Client: The target is a Dabb family protein from Aliagarivorans, with this sequence: MTPQAPPRIRHVLFIRFKPEVEFDQIVAVMLEFLELRRRIAGIEAVEWGSNNSPEGLDKGYTHVVEVTFIDEQARDAYLPHPEHECFKTLFVPLLDDIIVMDFNLPS

The starting minibinder is: NEEEEEKIIKELRKLLVVMRIVRKAKKKLKKELEKNGDGKDSEELEKEIKVLEKIMEDLKVIFENLMRKL

Modelled complex:
């Protein structure tokens, strides 16, 4: 009997930055986001991009970040992790609004 | 491939330093423009600000090209 691996978790952030936030500030925080992969165990990938949807349905959100965790335990450890808390001191003050959704990746 | 990713991130951090310098210079010139209003130096300040804006746009292109390598 072969045990199945637990599902990976996709953690998705839809971001609207404050209007006064400039491009270099966005770059700075996104580089720190990428570095979390090296600082916190269990992060498989950090990917991000600028919204380029043409449909007019984005409600003003300008950026997306996707974090892929190896499993639920890794996501749960990430949330209170000291490096994540440190990162939030840089990230949260730049936000006008954020939507966060997590889901299991299909096997 | 971690070595290549580290090298690209190092280049992105250098680019960030330059972007920050350009932003600070632009902010300083915008404050000077506000003090002068429509004074005799306003046209020169506006030209300098536009140069910095063009430099920032060029830096964005370089940033996007580096990000594609990640």
């Amino acid at each position: 009997m072969t045990p199945q691996a637990p599902p990976r978790i996709r953690h998705v952030l839809f971001i609207r930055f404050k209007p006064e936030v400039e491009f270099d500030q966005i770059v700075a925080v996104m580089l720190e986001f990428l570095e979390l992969r090296r600082r916190i165990a269990g992060i498989e990938a950090v990917e991000w991009g600028s919204n380029n949807s043409p449909e007019g349905l984005d409600k003003g959100y300008t950026h997306v970040v996707e974090v892929t965790f190896i499993d639920e335990q890794a996501r749960d450890a990430y949330l209170p992790h000291p490096e994540h808390e440190c990162f939030k001191t840089l990230f949260v003050p730049l936000l006008d609004d954020i939507i966060v959704m997590d889901f299991n990746l299909p096997s | 491939n971690e070595e290549e990713e580290e090298k690209i991130i190092k280049e992105l951090r250098k680019l960030l330093v330059v972007m920050r310098i350009v932003r600070k210079a632009k902010k300083k010139l915008k404050k000077e423009l506000e003090k002068n209003g429509d004074g005799k130096d306003s046209e020169e300040l506006e030209k300098e600000i536009k140069v910095l804006e063009k430099i920032m746009e060029d830096l964005k292109v370089i940033f996007e090209n580096l990000m594609r390598k990640l």

Consultant: Every structure and outcome here comes from a prediction model, not from measurement.

Client: The first mutant carries the binder substitutions E6Y and M19R. E6 forms a salt bridge with target R38, and M19 rests against target F23 and D24. What happens?

Consultant: The pair is predicted to weaken binding. R19 keeps target F23 and pairs with target D24, but Y6 has no steady partner, and binder F63 leaves target W48. The new salt bridge may not make up for these losses.

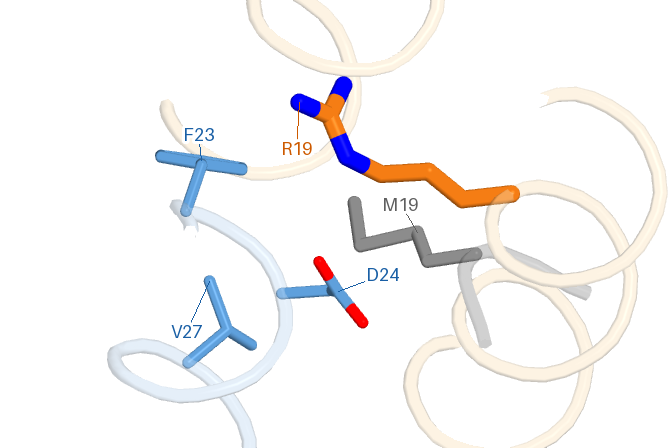
Binder substitution M19R is shown with the old side chain in gray, the new one in orange, and target F23, D24 and V27 in blue. Only one of the repeated predictions is pictured each time, with dashes for its possible hydrogen bonds; the description keeps to bonds found in a majority of the models.

Client: What about E6S with R13L? E6 pairs with target R38, while R13 bridges to target E32 and E35, close to the target's positive R39.

Consultant: This is predicted to diminish binding sharply. The binder cannot be placed reliably, so there are no new contacts to read. Removing salt bridges at both positions probably costs the first helix too much of its hold.

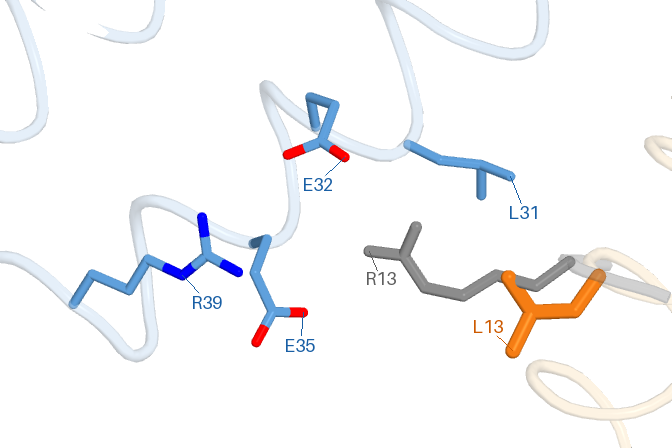
R13L appears with target L31, E32, E35 and R39.

Client: And L12E with R23E? L12 lies against target L31, and R23 touches target E22 and D24, forming a salt bridge with the latter.

Consultant: These are predicted to weaken binding greatly, again leaving no trustworthy arrangement. One acid would face a leucine and the other two acidic residues, so a poorly solvated charge and repulsion are both plausible causes.

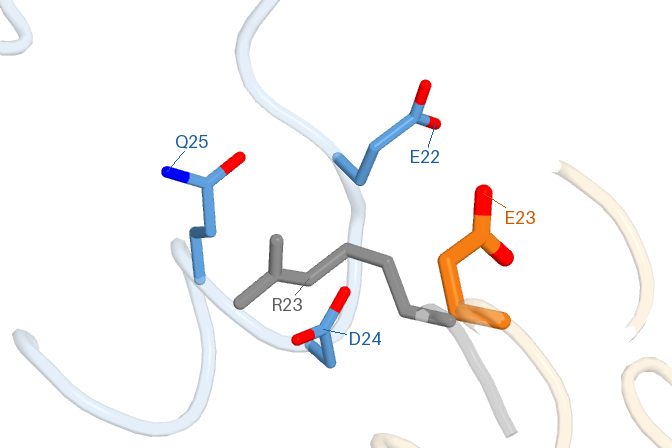
R23E is drawn with target E22, D24 and Q25.

Client: How do L12H and F63Y fare? L12 contacts target L31, and F63, on the second helix, meets target F23, V27 and W48.

Consultant: They are predicted to diminish binding. Both new side chains keep the old partners, so the contacts don't explain it. Perhaps these nonpolar surfaces accommodate polar groups poorly.

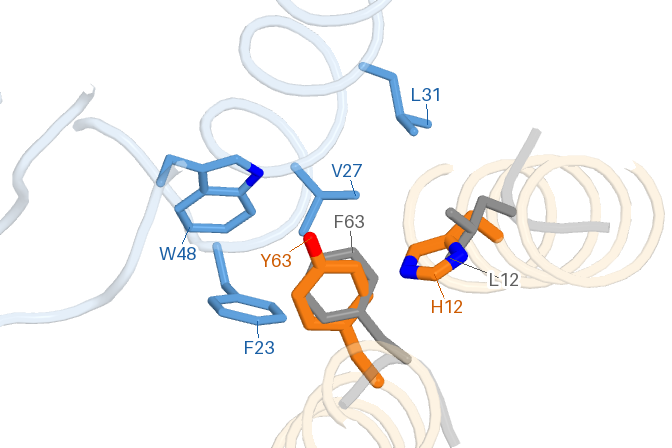
F63Y and L12H are shown with target F23, V27, L31 and W48.

Client: Take R23H with K26R. R23 touches target E22 and pairs with target D24, while K26 has no lasting contact.

Consultant: This mutant is predicted to weaken binding. R26 gains a salt bridge to target E22, and H23 touches that residue too, but binder positions 19 and 23 both lose target D24. That loss likely outweighs the gain.

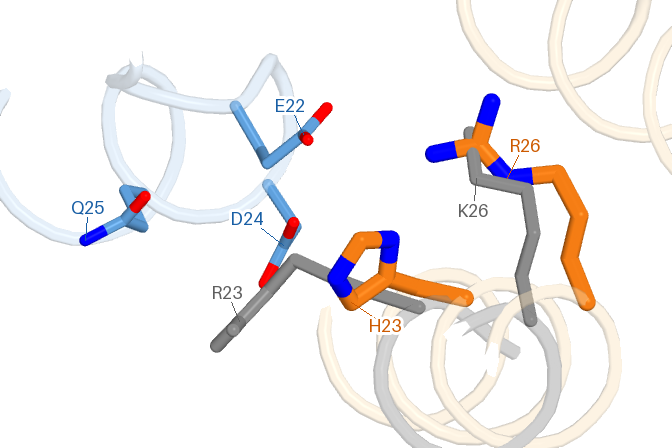
R23H and K26R appear with target E22, D24 and Q25.

Client: What of R20K and K26Q? R20 only grazes target D24 and A28, and K26 has no steady partner.

Consultant: Together they are predicted to diminish binding. K20 still brushes target D24, and Q26 holds nothing, so the contacts offer little explanation. Losing a positive charge near an acidic patch might matter.

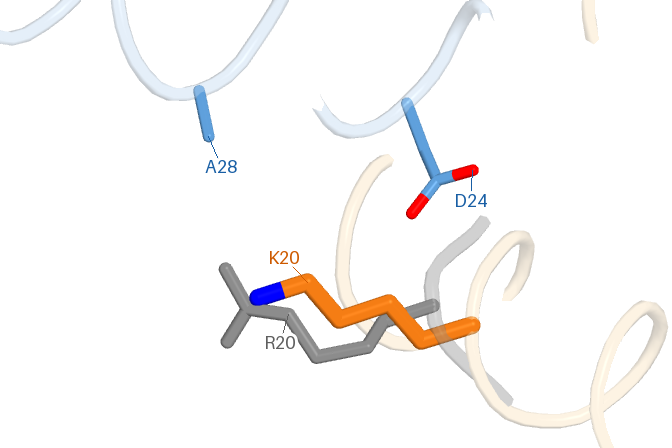
R20K is shown with target D24 and A28.

Client: Suppose we combine R13K and L16A. R13 pairs with target E32 and E35, and L16 covers target D24, V27 and A28.

Consultant: That is predicted to leave binding about the same, and the parent sequence stays. K13 keeps both salt bridges and leans on target L31 and E35, while A16 hardly reaches target D24 and V27. Lysine seems able to stand in for arginine here, though opposing effects could be cancelling.

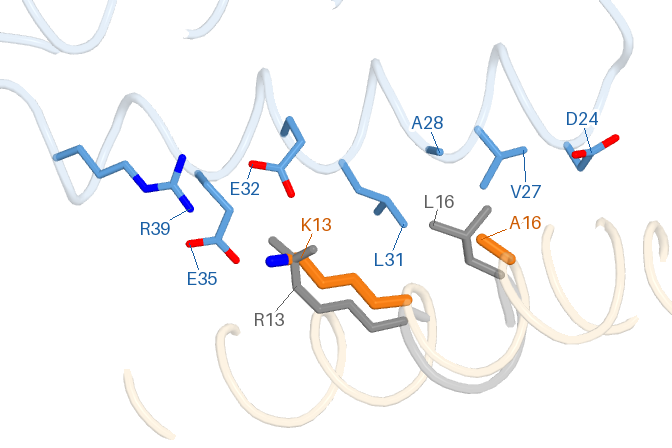
R13K and L16A are drawn with target D24, V27, A28, L31, E32, E35 and R39.

Client: And R13G with M67F? R13 has those same salt bridges, and M67, on the second helix, sits against target W48.

Consultant: The combination is predicted to weaken binding. F67 reaches target L31 as well as W48, but G13 makes no stable contact. The extra packing probably cannot replace the salt bridges, and glycine may also loosen the helix.

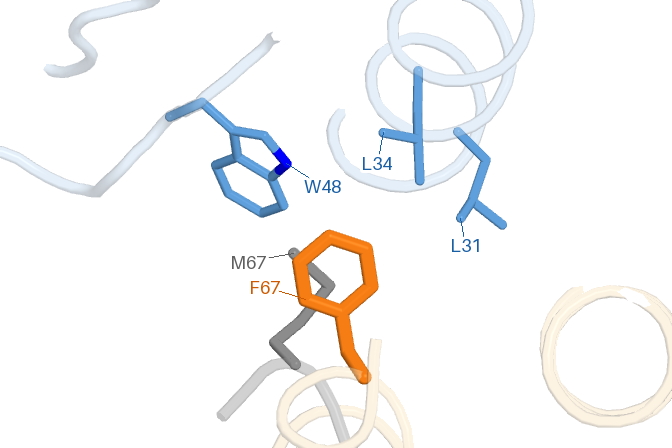
M67F appears with target L31, L34 and W48.

Client: What do L12I and M67E do? L12 rests on target L31, and M67 on target W48.

Consultant: They are predicted to strengthen binding, and both enter the parent sequence. I12 only skims target V27 and L31, and E67 scarcely meets target W48, so packing doesn't explain the gain. Binder R13 is no longer close to target R39, which may ease repulsion, but neither substitution can be credited alone.

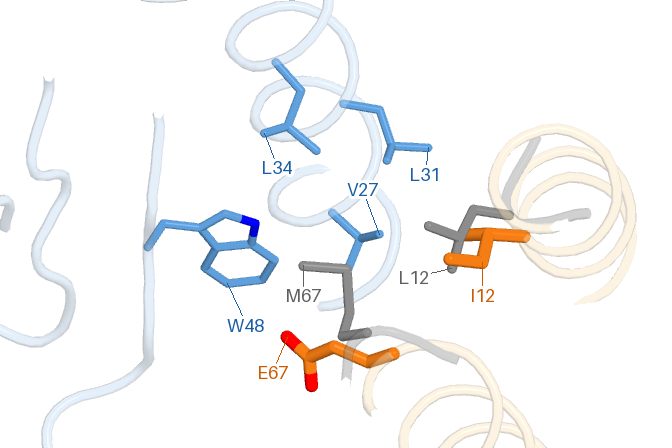
L12I and M67E are shown with target V27, L31, L34 and W48.

Client: Now K27N on the first helix and M56Y on the second. Neither old residue has a steady contact with the target.

Consultant: This pair is predicted to boost binding, so both are carried forward. N27 hydrogen bonds to target E22. Y56 lies against target F23 and D24, hydrogen bonding to the backbone of both and to the D24 side chain. A ring tipped with a hydroxyl plausibly suits this junction of nonpolar and polar surface, although N27 may share the credit.

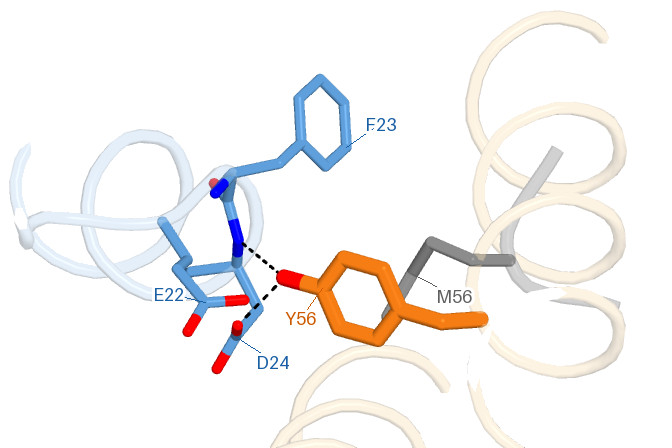
M56Y is drawn with target E22, F23 and D24.

Client: How about I12Q with Y56H? I12 lightly touches target V27 and L31, and Y56 has its packing and hydrogen bonds at target F23 and D24.

Consultant: The mutant is predicted to weaken binding severely. H56 keeps only a hydrogen bond to target D24, Q12 has no stable partner, and binder R13 loses target L31, E32 and E35. Histidine may be too short to do tyrosine's job, but two regions suffer at once.

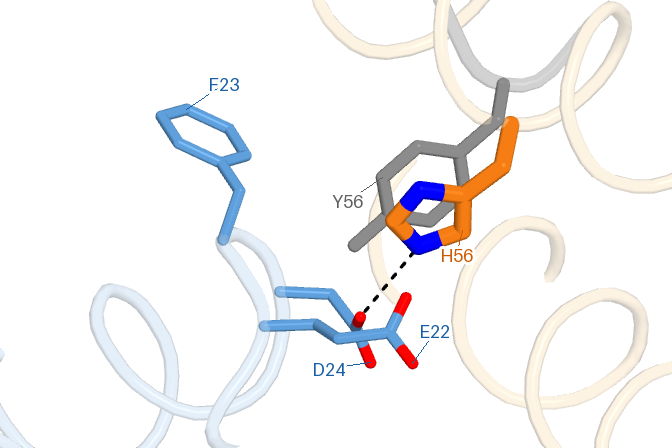
Y56H appears with target E22, F23 and D24.

Client: And L16K with Y56A? L16 sits over target D24, V27 and A28, while Y56 engages target F23 and D24.

Consultant: These are predicted to diminish binding greatly. A56 loses all the tyrosine's contacts, K16 lies along target V27, A28 and L31, and binder R13 parts from target E32. Losing the ring and its hydrogen bonds is a likely cause, and a charge over nonpolar residues may add to it.

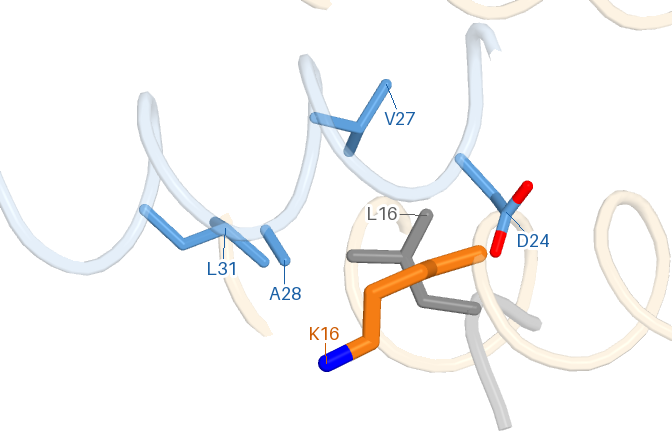
L16K is shown with target D24, V27, A28 and L31.

Client: Consider K26R with F63I. In the current parent sequence, K26 pairs with target E22, and F63 contacts target F23 and V27.

Consultant: Together they are predicted to strengthen binding, and this becomes the parent sequence. R26 and I63 keep the same partners. Binder I12 settles onto target L31 and binder E64 onto target F23, while binder R13 loses its bridge to target E35 and binder N27 its hydrogen bond to target E22. The smaller isoleucine may let the helices seat differently, though its effect isn't separated from that of R26.

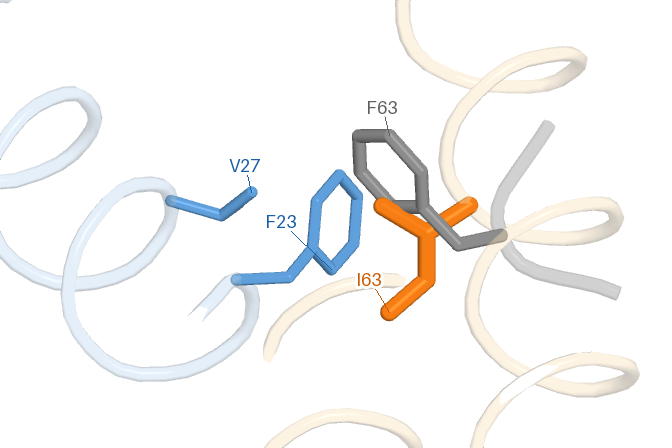
F63I is drawn with target F23 and V27.

Client: What happens with R13N and R23K? R13 now lies on target L31 and pairs with target E32. R23 spans target E22, D24 and Q25, with a salt bridge to D24.

Consultant: They are predicted to weaken binding. N13 loses the salt bridge and just grazes target L31. K23 keeps its bridge but misses target Q25, and binder Y56 stops resting against target D24. Lost charge at 13 and shorter reach at 23 could both contribute.

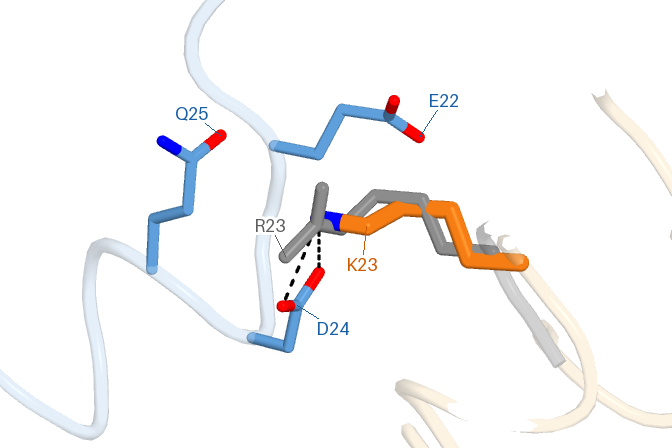
R23K appears with target E22, D24 and Q25.

Client: And E5D with R13V? E5 forms a salt bridge with target R37, and R13 meets target L31 and E32.

Consultant: This mutant is predicted to diminish binding. D5 has no lasting contact, and V13 only brushes target L31. Aspartate keeps the charge but seems too short, while valine cannot form a salt bridge at all.

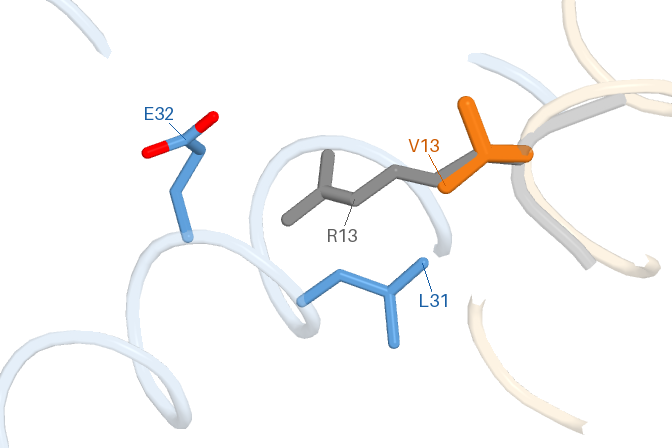
R13V is shown with target L31 and E32.

Client: How do I9V and R23L compare? I9 touches target L31, and R23 covers target E22, D24 and Q25.

Consultant: The two are predicted to weaken binding. V9 retains target L31, but L23 keeps only target E22. Binder R26 loses its salt bridge, and binder Y56 part of its hold. New bridges from binder E2 and E6 to target R38 apparently don't offset the disruption at the acidic patch.

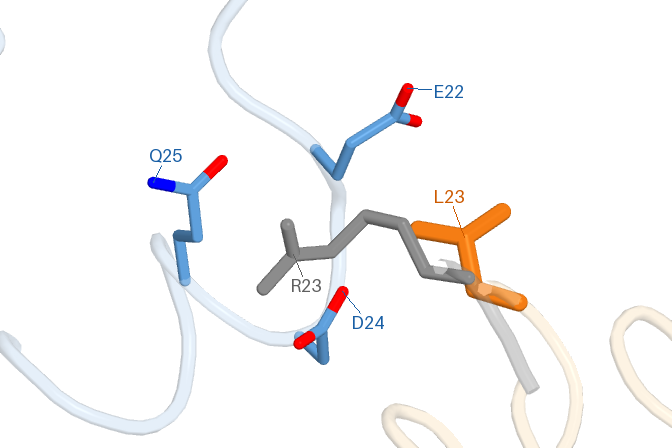
R23L is drawn with target E22, D24 and Q25.

Client: What about M19A with D38G? M19 lies against target F23 and D24, and D38, in the binder's loop, has no steady target contact.

Consultant: Predicted binding is essentially unchanged, and neither substitution is kept. A19 still touches target D24, G38 stays out of contact, and binder E67 gains contact with target V27 and a hydrogen bond to target W48. The methionine's bulk may be dispensable, or those gains may compensate.

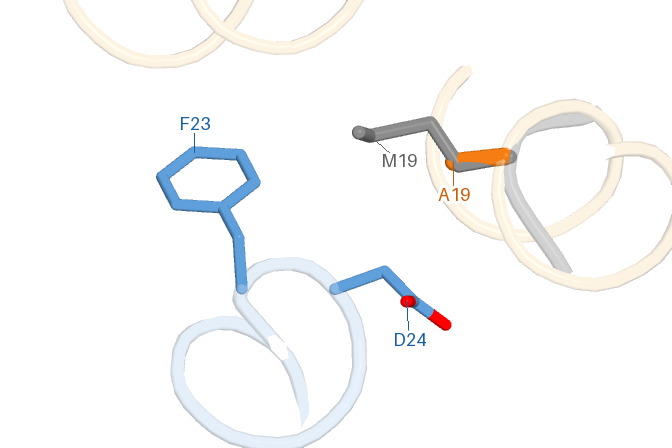
M19A appears with target F23 and D24.

Client: Take R13V with R26S. R13 contacts target L31 and E32, and R26 pairs with target E22.

Consultant: That is predicted to diminish binding. V13 scarcely reaches target L31, S26 has no stable partner, and binder R23 loses target D24 and Q25. Binder R20 picks up bridges to target E22 and D24, but these seem an inadequate replacement.

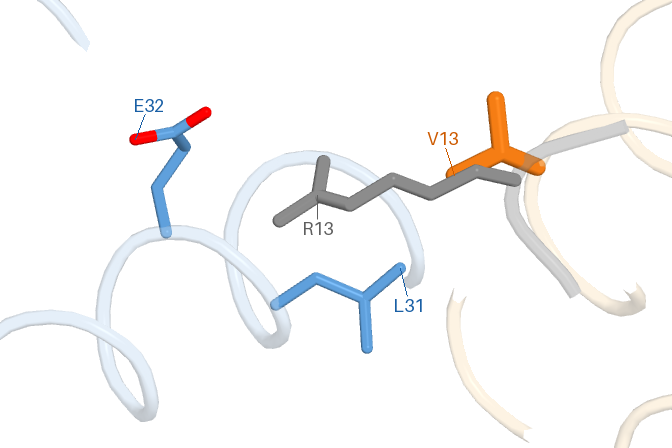
R13V is pictured with target L31 and E32.

Client: And R23N with E67R? R23 lies across target E22, D24 and Q25, while E67 only skims target V27 and W48.

Consultant: This pair is predicted to weaken binding. R67 rests on target W48 and hydrogen bonds to its backbone. N23, however, makes just a hydrogen bond to target E22, and binder Y56 loses its bond to the backbone of target F23. A short, neutral residue probably cannot cover the patch as arginine does.

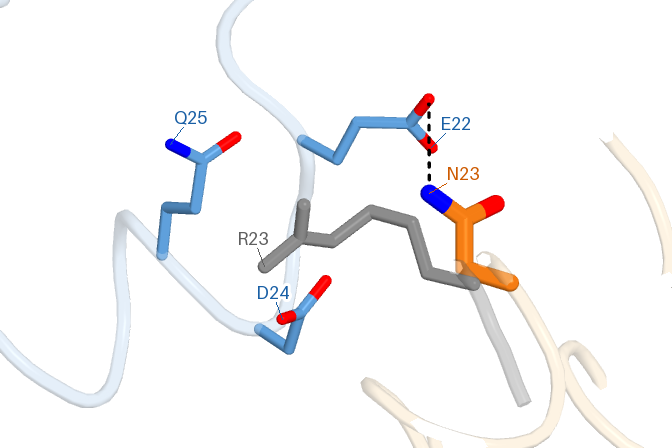
R23N is shown with target E22, D24 and Q25.

Client: Which design comes out best overall?

Consultant: The one carrying L12I, K26R, K27N, M56Y, F63I and M67E, which together are predicted to strengthen binding greatly over the start. Its sequence is: NEEEEEKIIKEIRKLLVVMRIVRKARNKLKKELEKNGDGKDSEELEKEIKVLEKIYEDLKVIIENLERKL

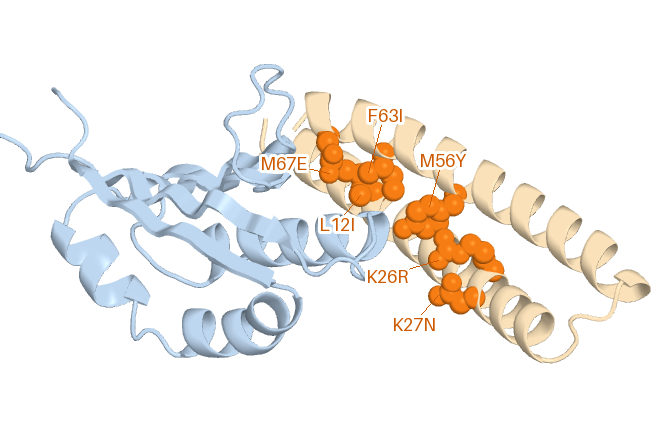
The whole final complex shows the target in pale blue and the binder in pale orange, with side chains that differ from the start as orange spheres.

Client: So what does this target want from a binder?

Consultant: The predictions favor a nonpolar center flanked by long, charged side chains, though paired substitutions make each position's role an inference. At the target's acidic E22 and D24, they favor arginines at binder positions 23 and 26, plus tyrosine at 56 to pack against and hydrogen bond with target F23 and D24. On the other flank, they favor arginine or perhaps lysine at 13 for target E32, and glutamate at 5 for target R37.

Between these, binder I9, I12, L16, M19 and I63 cover target F23, V27, A28 and L31, with binder K60 and E64 also lying against target F23. Alanine appears tolerable at 16 or 19 in the pairs tried, and added contact with target W48 does not reliably help.

The predictions argue against replacing binder R23 or Y56, removing the positive charge at 13 or 26, shortening E5, or putting polar side chains at 12, 16 or 63.